How does a small protein hold a surface that is greasy in some places and positively charged in others? That is the problem posed by the RNA-binding protein KhpA from a Patescibacteria bacterium, a small KH-domain protein. Its helices offer Phe7, Phe10, Leu15, Ala57, Leu61 and Val64 to a binder, but Lys13, Lys56, Arg63 and Lys68 lie among them. A binder needs nonpolar side chains for the first group and must avoid crowding the second with more positive charge.

Target sequence: MEQDHAFLDFTVKALVDNQEAVVITRSVDEMGVLLMLTVAPEDMGKIIGKDGNIAKAIRTLLRVVGMKHNARVNLKINEPSGGKRFQEDSKSLEDVLEGIN

The starting binder is a 76-residue minibinder that uses mainly its first two helices. Helix 1 lays Ile5, Leu9, Ile12 and Val16 along the target, and helix 2 adds Tyr24, Tyr27, Phe28 and Ile30. Near the far end, Asp65 and Glu67 form salt bridges with the target's Lys68.

Starting binder: SDLEILKALYPIFLTVYKRGKKEYAKYFAIAILRQIGRMKAKGEGEEEVEKILEAIRERAKDFEDEEIEEKLKELQ

Computed backbone of the complex, before any changes:
């Protein structure tokens, strides 16, 4: 498993409740690495976060991983059908991370 | 917000560091230090910023990473 894929898999599974629903596919082209992430609909809020802050954090992490491995790493988060805002899934990140411990 | 992003990254960093995933912990440390730099430039979250900065400084030796050391010096 490539470092960018393994890192994203580890990080996302630390944030979600339904780890078994996490699917990451990886493709490489002239634009670099594309990681496509799918999570359970109930976990979308945990991945996106308020105003997209969690998604931005994950993209920032992947940029660092890419820099260390001389690659451009891009992330696409697949939206579930329906496209609903996930305010009720906007649990405190602290609550989610407490479960990791 | 920048504070929310920082609060998302730090607890995961601690978990990754505690589990011995040193290479992954380095990625979090670099990302956290970059976030702290942006927040200090804006004067945001001073108390949380200093707490997290100190926690990374205490662990910096374990990463053996030049970028982390440089950023820690810059952020004094």
């Amino acid at each position: 498993m490539e470092q960018d894929h393994a890192f994203l898999d580890f990080t996302v599974k630390a944030l979600v409740d339904n780890q078994e629903a996490v699917v990451i596919t990886r493709s490489v082209d002239e634009m670099g690495v594309l990681l496509m992430l799918t999570v359970a609909p109930e976990d979308m809020g945990k991945i996106i976060g308020k105003d997209g802050n969690i998604a931005k954090a994950i993209r920032t992490l992947l940029r660092v991983v890419g820099m260390k491995h001389n690659a451009r790493v891009n992330l696409k988060i697949n939206e579930p059908s329906g496209g609903k805002r996930f305010q009720e899934d906007s649990k405190s990140l602290e609550d989610v991370l407490e479960g990791i411990n | 917000s920048d504070l929310e992003i920082l609060k998302a990254l730090y607890p995961i960093f601690l978990t990754v560091y505690k589990r011995g995933k040193k290479e992954y912990a380095k990625y979090f440390a670099i990302a956290i230090l970059r976030q702290i730099g942006r927040m200090k430039a804006k004067g945001e979250g001073e108390e949380e910023v200093e707490k997290i900065l100190e926690a990374i400084r205490e662990r910096a030796k374990d990463f053996e990473d030049e970028e982390i050391e440089e950023k820690l010096k810059e952020l004094q």

Every structure here is a computer model, and whether a swap helps, hurts or leaves binding alone is likewise a computed judgment, not a measurement.

## Variant 1: glutamate 4 to glycine

**Problem:** Binder residue 4 sits near the start of helix 1. What happens when glutamate 4 to glycine removes its long, charged side chain altogether?

**Solution:** The variant is far more likely to bind, by the model, and becomes the running best. Glu4 lies against the target's Asn53; Gly4 only grazes it. Meanwhile the binder's Ala8 gains contact with Ile54. A plausible inference is that less bulk at residue 4 lets neighboring nonpolar residues settle closer.

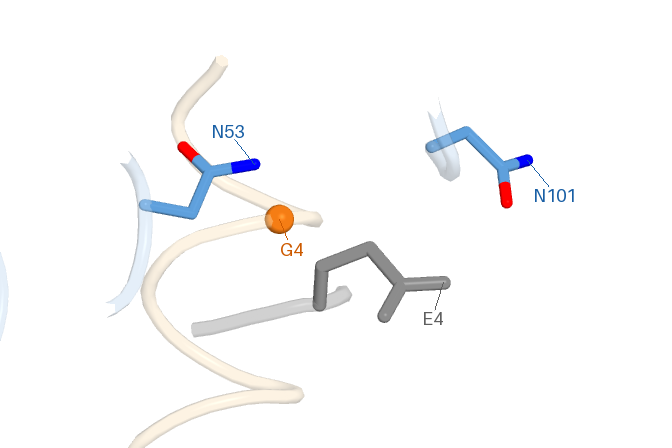
Close-up of glutamate 4 to glycine, with the old side chain gray, the new one orange and the target's Asn53 and Asn101 blue. The close-ups each come from a single predicted structure, whose polar contacts are dashed; a bond that most other predictions lack is treated as absent in the text.

## Variant 2: glutamate 23 to tyrosine

**Problem:** Glu23 opens helix 2, at the edge of the interface. Can glutamate 23 to tyrosine, which trades charge for a large aromatic ring, find a partner there?

**Solution:** This swap is predicted to be strongly deleterious, so the running best stays as it is. Glu23 has a slight touch on the target's Gln3, while Tyr23 holds nothing on the target. Elsewhere, Ile5 loses Ala57 and Tyr27 loses Val64, though Ala8 gains Asn53. The ring probably has no nonpolar surface to cover at this edge.

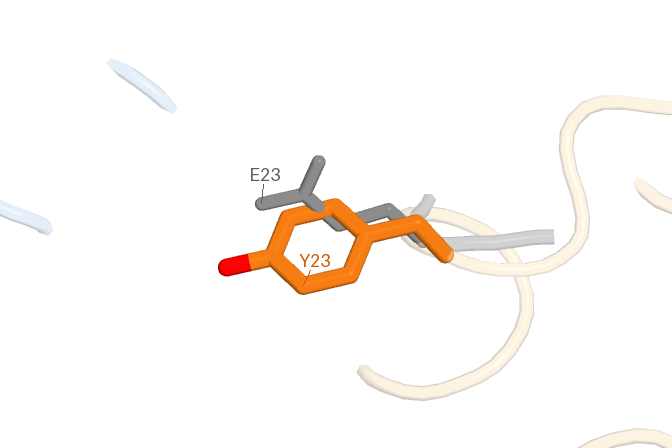
Close-up of glutamate 23 to tyrosine, the old binder laid onto the new pose, with no target residue close enough to be drawn.

## Variant 3: glycine 4 to alanine

**Problem:** Residue 4 is now glycine. Does glycine 4 to alanine, the smallest possible side chain and a better helix former, improve the start of helix 1?

**Solution:** The variant is expected to be a much weaker binder, and Gly4 stays. The faint touch on the target's Asn53 disappears. Even a methyl group may be unwelcome bulk here, but so small a change in contacts does not fully explain so large a drop.

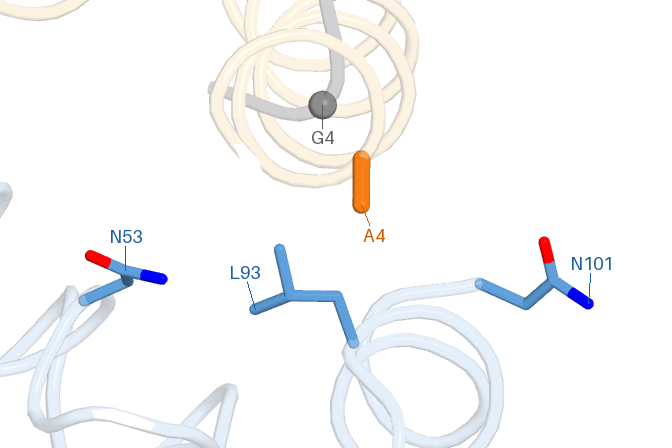
Close-up of glycine 4 to alanine, with the target's Asn53, Leu93 and Asn101.

## Variant 4: isoleucine 30 to leucine

**Problem:** Ile30 sits in helix 2. Is isoleucine 30 to leucine, which keeps size and greasiness but moves the branch point, a harmless exchange?

**Solution:** By the model, the variant is less likely to bind, and the running best does not change. Both side chains rest against the target's Val64, so the listed contacts do not explain the loss. The difference in side-chain shape is one possible cause.

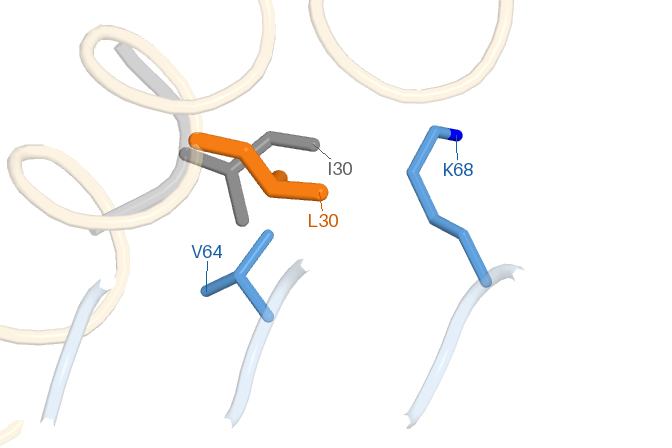
Close-up of isoleucine 30 to leucine, with the target's Val64 and Lys68.

## Variant 5: four swaps, mostly in helix 2

**Problem:** Leucine 3 to methionine falls in helix 1; glutamate 23 to serine, tyrosine 27 to phenylalanine and arginine 34 to glutamine fall in helix 2. Can the interface spare this much polarity and charge?

**Solution:** Together the swaps are predicted to be deleterious, and none is carried forward. Residue 3 has no target contact before or after. Ser23 loses Glu23's touch on Gln3. Phe27 keeps Phe7, Val64, Val65 and Lys68 and adds Gln3, but gives up Tyr27's hydrogen bond to His69. Gln34 exchanges Arg34's contact with Met67 for a light one with Val64, and Asp65 loses its salt bridge to Lys68. The set cannot show which change matters most.

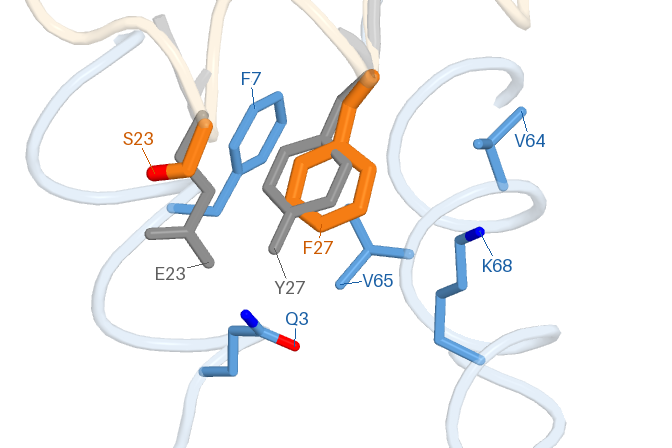
Close-up of tyrosine 27 to phenylalanine and glutamate 23 to serine, the old binder laid onto the new pose, with the target's Gln3, Phe7, Val64, Val65 and Lys68.

## Variant 6: isoleucine 5 to arginine

**Problem:** Ile5 is a nonpolar residue on helix 1. Will isoleucine 5 to arginine gain from a longer reach and a positive charge?

**Solution:** The variant is expected to be a far weaker binder, so Ile5 remains. Ile5 covers the target's Lys56 and Ala57, whereas Arg5 places its positive charge near that of Lys56. Repulsion between them, with the loss of nonpolar cover, is the likely reason. A new contact between Arg19 and Phe10 does not make up for it.

## Variant 7: phenylalanine 28 to isoleucine

**Problem:** Phe28 faces the target from helix 2. Does the site prefer its flat ring, or the compact, branched side chain that phenylalanine 28 to isoleucine supplies?

**Solution:** This swap is predicted to be beneficial, and the variant becomes the running best. Ile28 touches the same target residues as Phe28, Phe7 and Leu61. Around it, Ala8 gains Asn53 and Arg19 gains Phe10 and Ala14, while Tyr27 loses Val64 and Asp65 loses its salt bridge to Lys68. A better match of shape is a reasonable inference, since the direct contacts are unchanged.

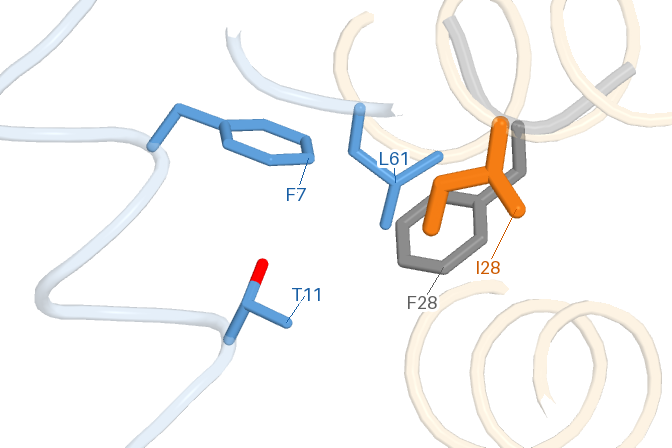
Close-up of phenylalanine 28 to isoleucine, with the target's Phe7, Thr11 and Leu61.

## Variant 8: isoleucine 5 to valine

**Problem:** Position 5 comes up again, this time with a gentler change. How much does it matter if isoleucine 5 to valine trims a single carbon?

**Solution:** Hardly at all: the swap is predicted to be neutral, and the running best keeps Ile5. Ile5 rests on the target's Lys56, and Val5 rests on both Lys56 and Ala57. Valine is still nonpolar and branched, which probably explains why it serves about as well.

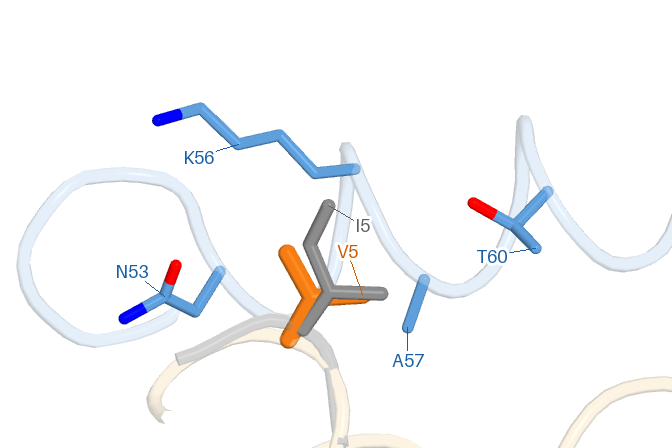
Close-up of isoleucine 5 to valine, the old binder laid onto the new pose, with the target's Asn53, Lys56, Ala57 and Thr60.

## Variant 9: four swaps across three helices

**Problem:** Here alanine 8 to leucine adds bulk in helix 1, tyrosine 24 to phenylalanine and tyrosine 27 to arginine alter helix 2, and glutamate 67 to proline alters helix 4. Does the interface tolerate them together?

**Solution:** The variant is far less likely to bind, by the model, and the running best stands. In that design Ala8 meets Asn53 and Ile54, Tyr24 meets Ala6, Phe7 and Phe10, Tyr27 meets Phe7, Val65 and Lys68 and hydrogen-bonds to His69, and Glu67 pairs with Lys68. The variant has no reliable modelled placement, so its new contacts cannot be read. Arg27 would bring positive charge toward Lys68, but no single swap can be blamed.

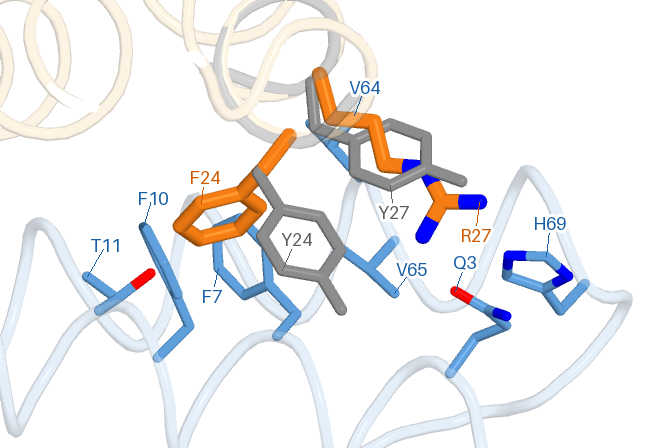
Close-up of tyrosine 24 to phenylalanine and tyrosine 27 to arginine, the variant laid onto the earlier design's pose, with target residues including Phe7, Phe10, Val65 and His69.

## Variant 10: tyrosine 27 to histidine

**Problem:** Tyr27 combines an aromatic ring with a polar tip. Can tyrosine 27 to histidine, a smaller and more polar ring, do the same work?

**Solution:** Not as well: the variant is expected to be a weaker binder, and Tyr27 stays. His27 keeps Val65 and Lys68 but loses Phe7 and the hydrogen bond to His69. Ile30 also lets go of Val64, while Pro11 picks up Leu97. The more polar ring is probably a poorer partner for the greasy surface.

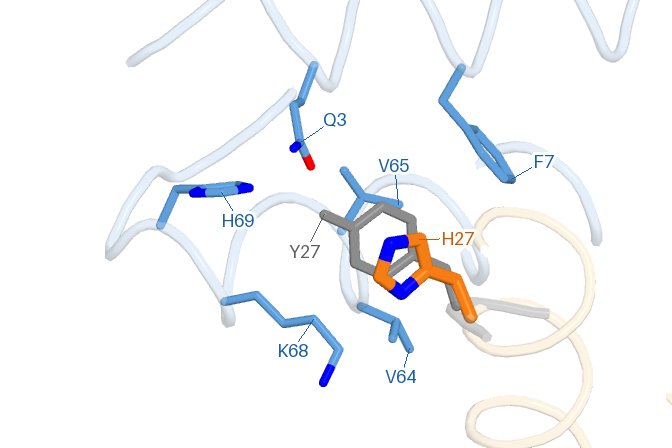
Close-up of tyrosine 27 to histidine, with target residues including Phe7, Val64, Val65, Lys68 and His69.

## Variant 11: four swaps around the helix 1–helix 2 turn

**Problem:** Valine 16 to aspartate and arginine 19 to glutamate put negative charge on helix 1, lysine 21 to asparagine changes the loop, and tyrosine 24 to isoleucine removes a ring from helix 2. What does this do to the region?

**Solution:** The combination is predicted to be severely deleterious, and the running best is kept. There, Val16, Arg19, Lys21 and Tyr24 all rest on the target's Phe10; Arg19 also reaches Ala14, and Tyr24 also covers Ala6 and Phe7. The variant yields no dependable pose. Charge facing a phenylalanine is a likely handicap, but the swaps cannot be separated here.

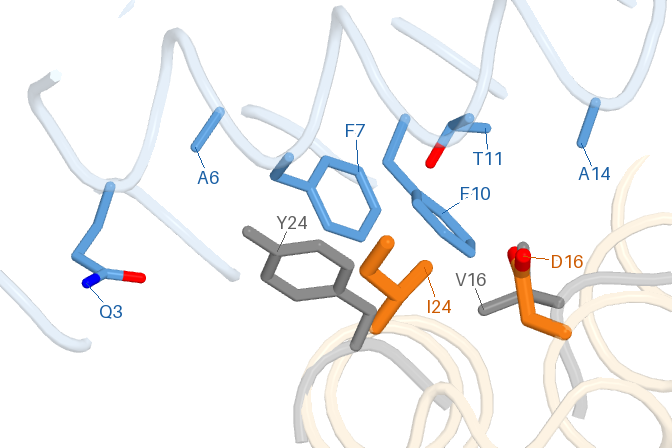
Close-up of tyrosine 24 to isoleucine and valine 16 to aspartate, the variant laid onto the earlier design's pose, with target residues including Ala6, Phe7, Phe10 and Ala14.

## Variant 12: four swaps, one at the interface

**Problem:** Threonine 15 to lysine lengthens a helix 1 side chain. Lysine 40 to arginine, phenylalanine 63 to leucine and lysine 73 to arginine lie in helices 2, 3 and 4, away from the target. Does the set change anything?

**Solution:** It does: the variant is more likely to bind, by the model, and becomes the running best with all four swaps. Thr15 touches the target's Ala14, and Lys15 touches Ala14 and Leu15. Ile12 gains Ile54, Val16 gains Thr11 and Tyr27 regains Val64, while Ile30 loses Val64. Lysine's longer chain may supply the extra cover, but the three distant swaps could also contribute.

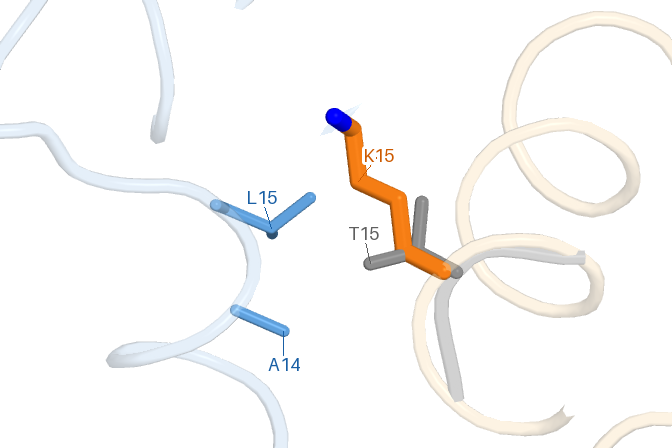
Close-up of threonine 15 to lysine, with the target's Ala14 and Leu15.

## Variant 13: four swaps near the turn and along helix 2

**Problem:** Arginine 19 to histidine and lysine 21 to phenylalanine put rings near the turn. In helix 2, glutamate 23 to aspartate shortens an acid and arginine 38 to alanine removes a charge. Is that a better set?

**Solution:** The variant is expected to be a far weaker binder, so none of the swaps is kept. His19 holds Phe10 but loses Ala14, Phe21 still meets Phe10, and Asp23 no longer reaches Gln3. Ala38 removes a positive charge from near the target's Arg63, with no visible gain. Ile12 also loses Ile54, and Tyr27 loses Val64. These scattered losses fit the result without identifying a culprit.

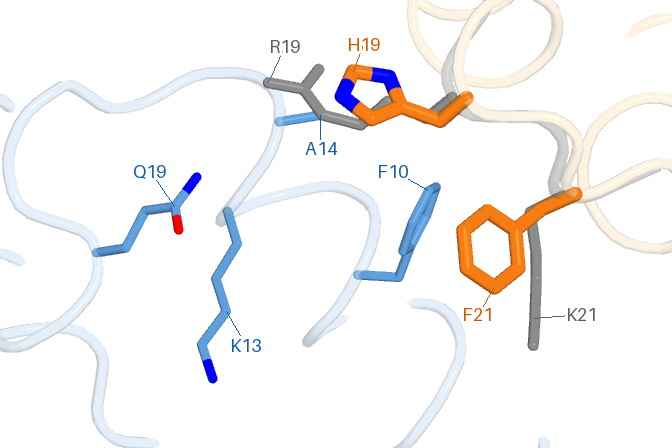
Close-up of arginine 19 to histidine and lysine 21 to phenylalanine, with the target's Phe10, Lys13, Ala14 and Gln19.

## Variant 14: tyrosine 24 to isoleucine

**Problem:** Tyr24 has so far changed only in company. What does tyrosine 24 to isoleucine do alone?

**Solution:** Alone, it is predicted to be strongly deleterious, and Tyr24 stays in the running best. Tyr24 spreads over the target's Ala6, Phe7 and Phe10; with Ile24, the model finds no placement it can trust. A likely reason is that isoleucine lacks the broad aromatic surface that suits two phenylalanines.

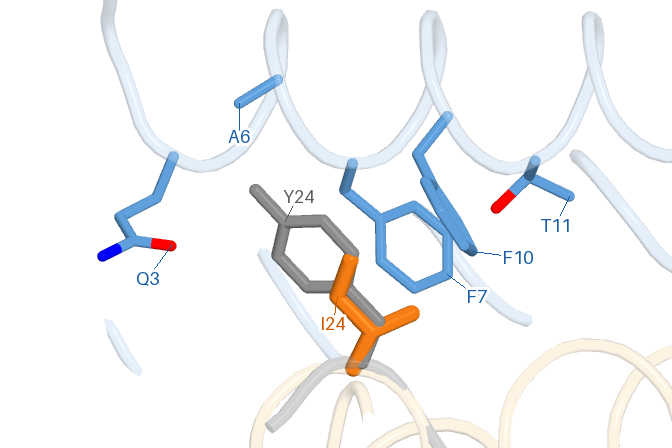
Close-up of tyrosine 24 to isoleucine, with the target's Gln3, Ala6, Phe7, Phe10 and Thr11.

## Variant 15: four swaps toward neutral side chains

**Problem:** Isoleucine 5 to leucine and isoleucine 12 to valine reshape helix 1's greasy face; glutamate 23 to glutamine and arginine 38 to leucine remove charge from helix 2. Are these mild enough to pass?

**Solution:** The variant is less likely to bind, by the model, and the running best is unchanged. Leu5 keeps Lys56 and Ala57. Val12 keeps Leu15 but loses Ile54, perhaps because it is shorter. Gln23 loses Gln3, Leu38 touches nothing on the target, and Tyr27 loses Val64. New contacts from Tyr10 to Val96 and Leu97 do not rescue the prediction, and the swaps' separate effects stay unknown.

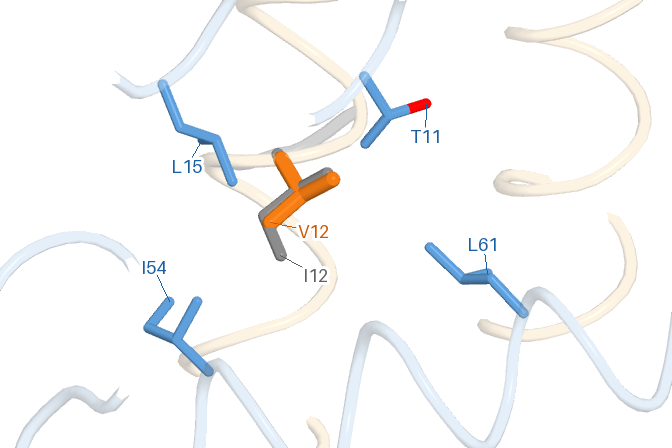
Close-up of isoleucine 12 to valine, the old binder laid onto the new pose, with the target's Thr11, Leu15, Ile54 and Leu61.

## Variant 16: isoleucine 28 to leucine

**Problem:** Residue 28 is now isoleucine. If only size and greasiness count, isoleucine 28 to leucine should change little. Does it?

**Solution:** It changes a great deal: the variant is expected to be a far weaker binder, and Ile28 stays. Leu28 keeps the target's Leu61 but loses Phe7, and Val16 loses Thr11. Gains by Ile30 on Val64 and Arg34 on Met67 do not compensate. As the two side chains are equal in size, shape is the likely difference.

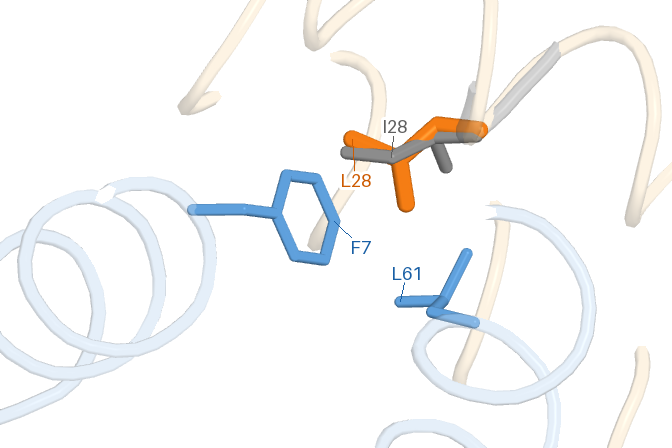
Close-up of isoleucine 28 to leucine, with the target's Phe7 and Leu61.

## Variant 17: four swaps that alter polarity

**Problem:** Isoleucine 5 to threonine makes helix 1 more polar, while glutamate 23 to isoleucine, arginine 38 to tyrosine and glutamate 67 to leucine replace charged residues in helices 2 and 4. How does the interface respond?

**Solution:** Poorly: the set is predicted to be strongly deleterious and is not carried forward. Thr5 only brushes Asn53, Lys56, Ala57 and Thr60, where Ile5 sits firmly on Lys56 and Ala57. Ile23 and Tyr38 find no lasting partner, and Leu67 cannot form Glu67's salt bridge to Lys68. Tyr27 also loses Val64 and its hydrogen bond to His69. Lost nonpolar cover and lost charge pairing both fit, but their shares are unknown.

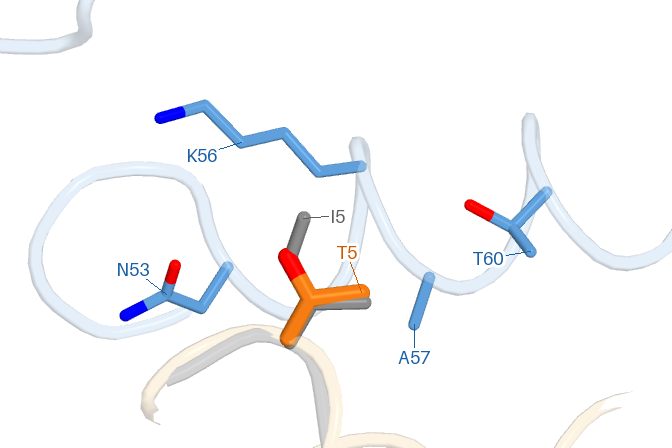
Close-up of isoleucine 5 to threonine, with the target's Asn53, Lys56, Ala57 and Thr60.

## Variant 18: four swaps to smaller or more polar side chains

**Problem:** Lysine 21 to threonine shortens a loop side chain, while tyrosine 24 to alanine, tyrosine 27 to histidine and isoleucine 30 to serine cut back helix 2. How much can be trimmed?

**Solution:** Not this much: the variant is far less likely to bind, by the model, and the running best holds. Thr21 loses Phe10, Ala24 keeps Phe10 but not Ala6 or Phe7, and His27 keeps only Phe7. Ser30 loses Ile30's light touch on Val64 and Lys68. Helix 1 suffers too, as Ile5, Ile12 and Lys15 each lose a contact. Less nonpolar surface is the simplest inference for the set as a whole.

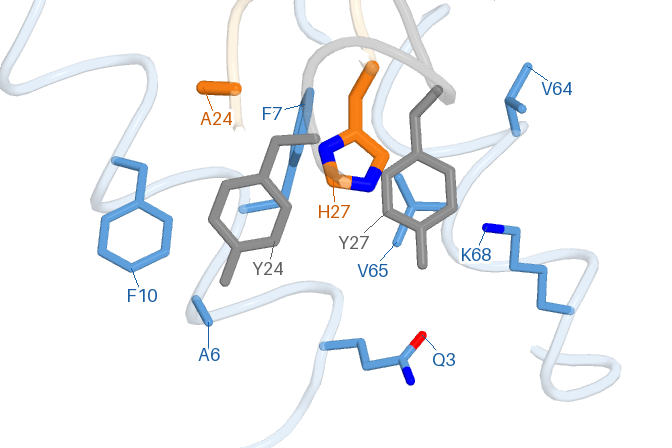
Close-up of tyrosine 27 to histidine and tyrosine 24 to alanine, with target residues including Ala6, Phe7, Phe10, Val64 and Lys68.

## Variant 19: tyrosine 27 to leucine

**Problem:** Does residue 27 need a ring and a hydrogen bond, or is a greasy side chain enough? Tyrosine 27 to leucine puts that to the test.

**Solution:** The swap is predicted to be neutral, and the running best keeps Tyr27. Leu27 holds the target's Phe7 and Lys68 but gives up Val64, Val65 and the hydrogen bond to His69, while Arg34 gains Met67. Leucine's nonpolar character probably makes up for much of what is lost.

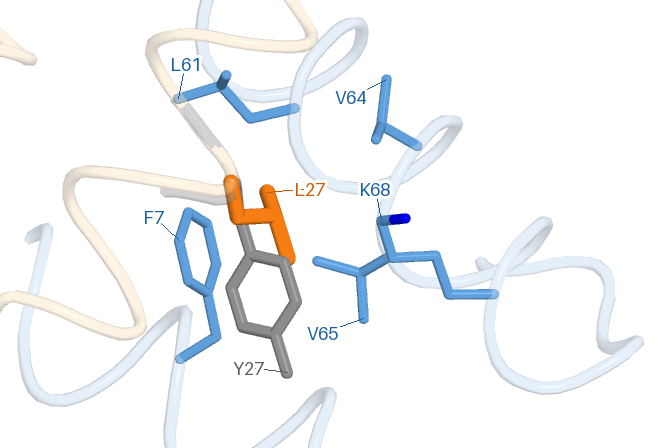
Close-up of tyrosine 27 to leucine, the old binder laid onto the new pose, with the target's Phe7, Leu61, Val64, Val65 and Lys68.

## The design that stands

The overall best is the variant that brought in Lys15, Arg40, Leu63 and Arg73, on top of Gly4 and Ile28. It is expected to be a far stronger binder than the start, and its modelled interface is confident.

Final binder: SDLGILKALYPIFLKVYKRGKKEYAKYIAIAILRQIGRMRAKGEGEEEVEKILEAIRERAKDLEDEEIEEKLRELQ

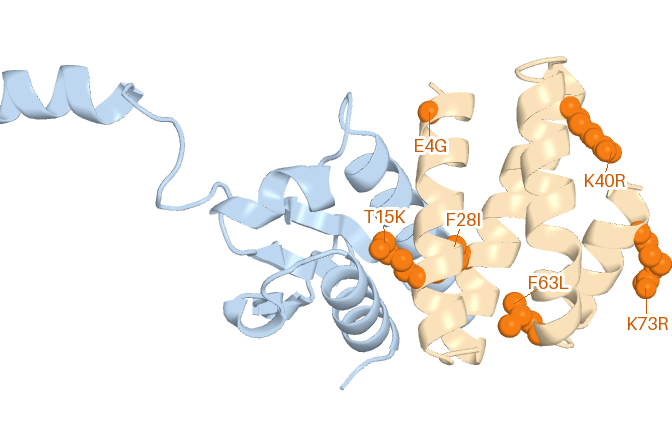
The whole final complex, target pale blue and binder pale orange, with the side chains that differ from the start as orange spheres.

## What this target wants from a binder

The predictions favor a greasy stripe along helices 1 and 2, with charge kept to its margins. On helix 1, position 5 calls for a nonpolar side chain over Lys56 and Ala57: isoleucine and valine do about equally well, while arginine is strongly disfavored. Leucine and threonine there appear only in weaker sets, so their own effects are uncertain. Position 4 favors glycine over both glutamate and alanine. Ile12 and Val16 add nonpolar cover, though neither is tested alone.

On helix 2, Tyr24 looks like an anchor over Ala6, Phe7 and Phe10. Isoleucine fails there on its own; whether phenylalanine could serve is unresolved. Position 28 favors isoleucine over phenylalanine and, by a wide margin, over leucine, so shape matters as well as greasiness. Position 27 accepts tyrosine or leucine but disfavors histidine, which suggests that nonpolar contact counts for more than the hydrogen bond to His69. Position 30 favors isoleucine over leucine.

Around the edges the evidence is thinner. Lys15 arrives with a favorable set, and every set that changes Arg19, Lys21, Arg38 or Glu67 does worse, but none of these positions is isolated. Glu67 is worth keeping for its salt bridge to Lys68. At position 23, tyrosine is clearly disfavored, and no replacement tried, alone or in a set, improves on glutamate.

What to avoid, then, is positive charge beside Lys56, extra bulk at position 4, loss of the ring at position 24, and the assumption that nonpolar side chains of equal size are interchangeable.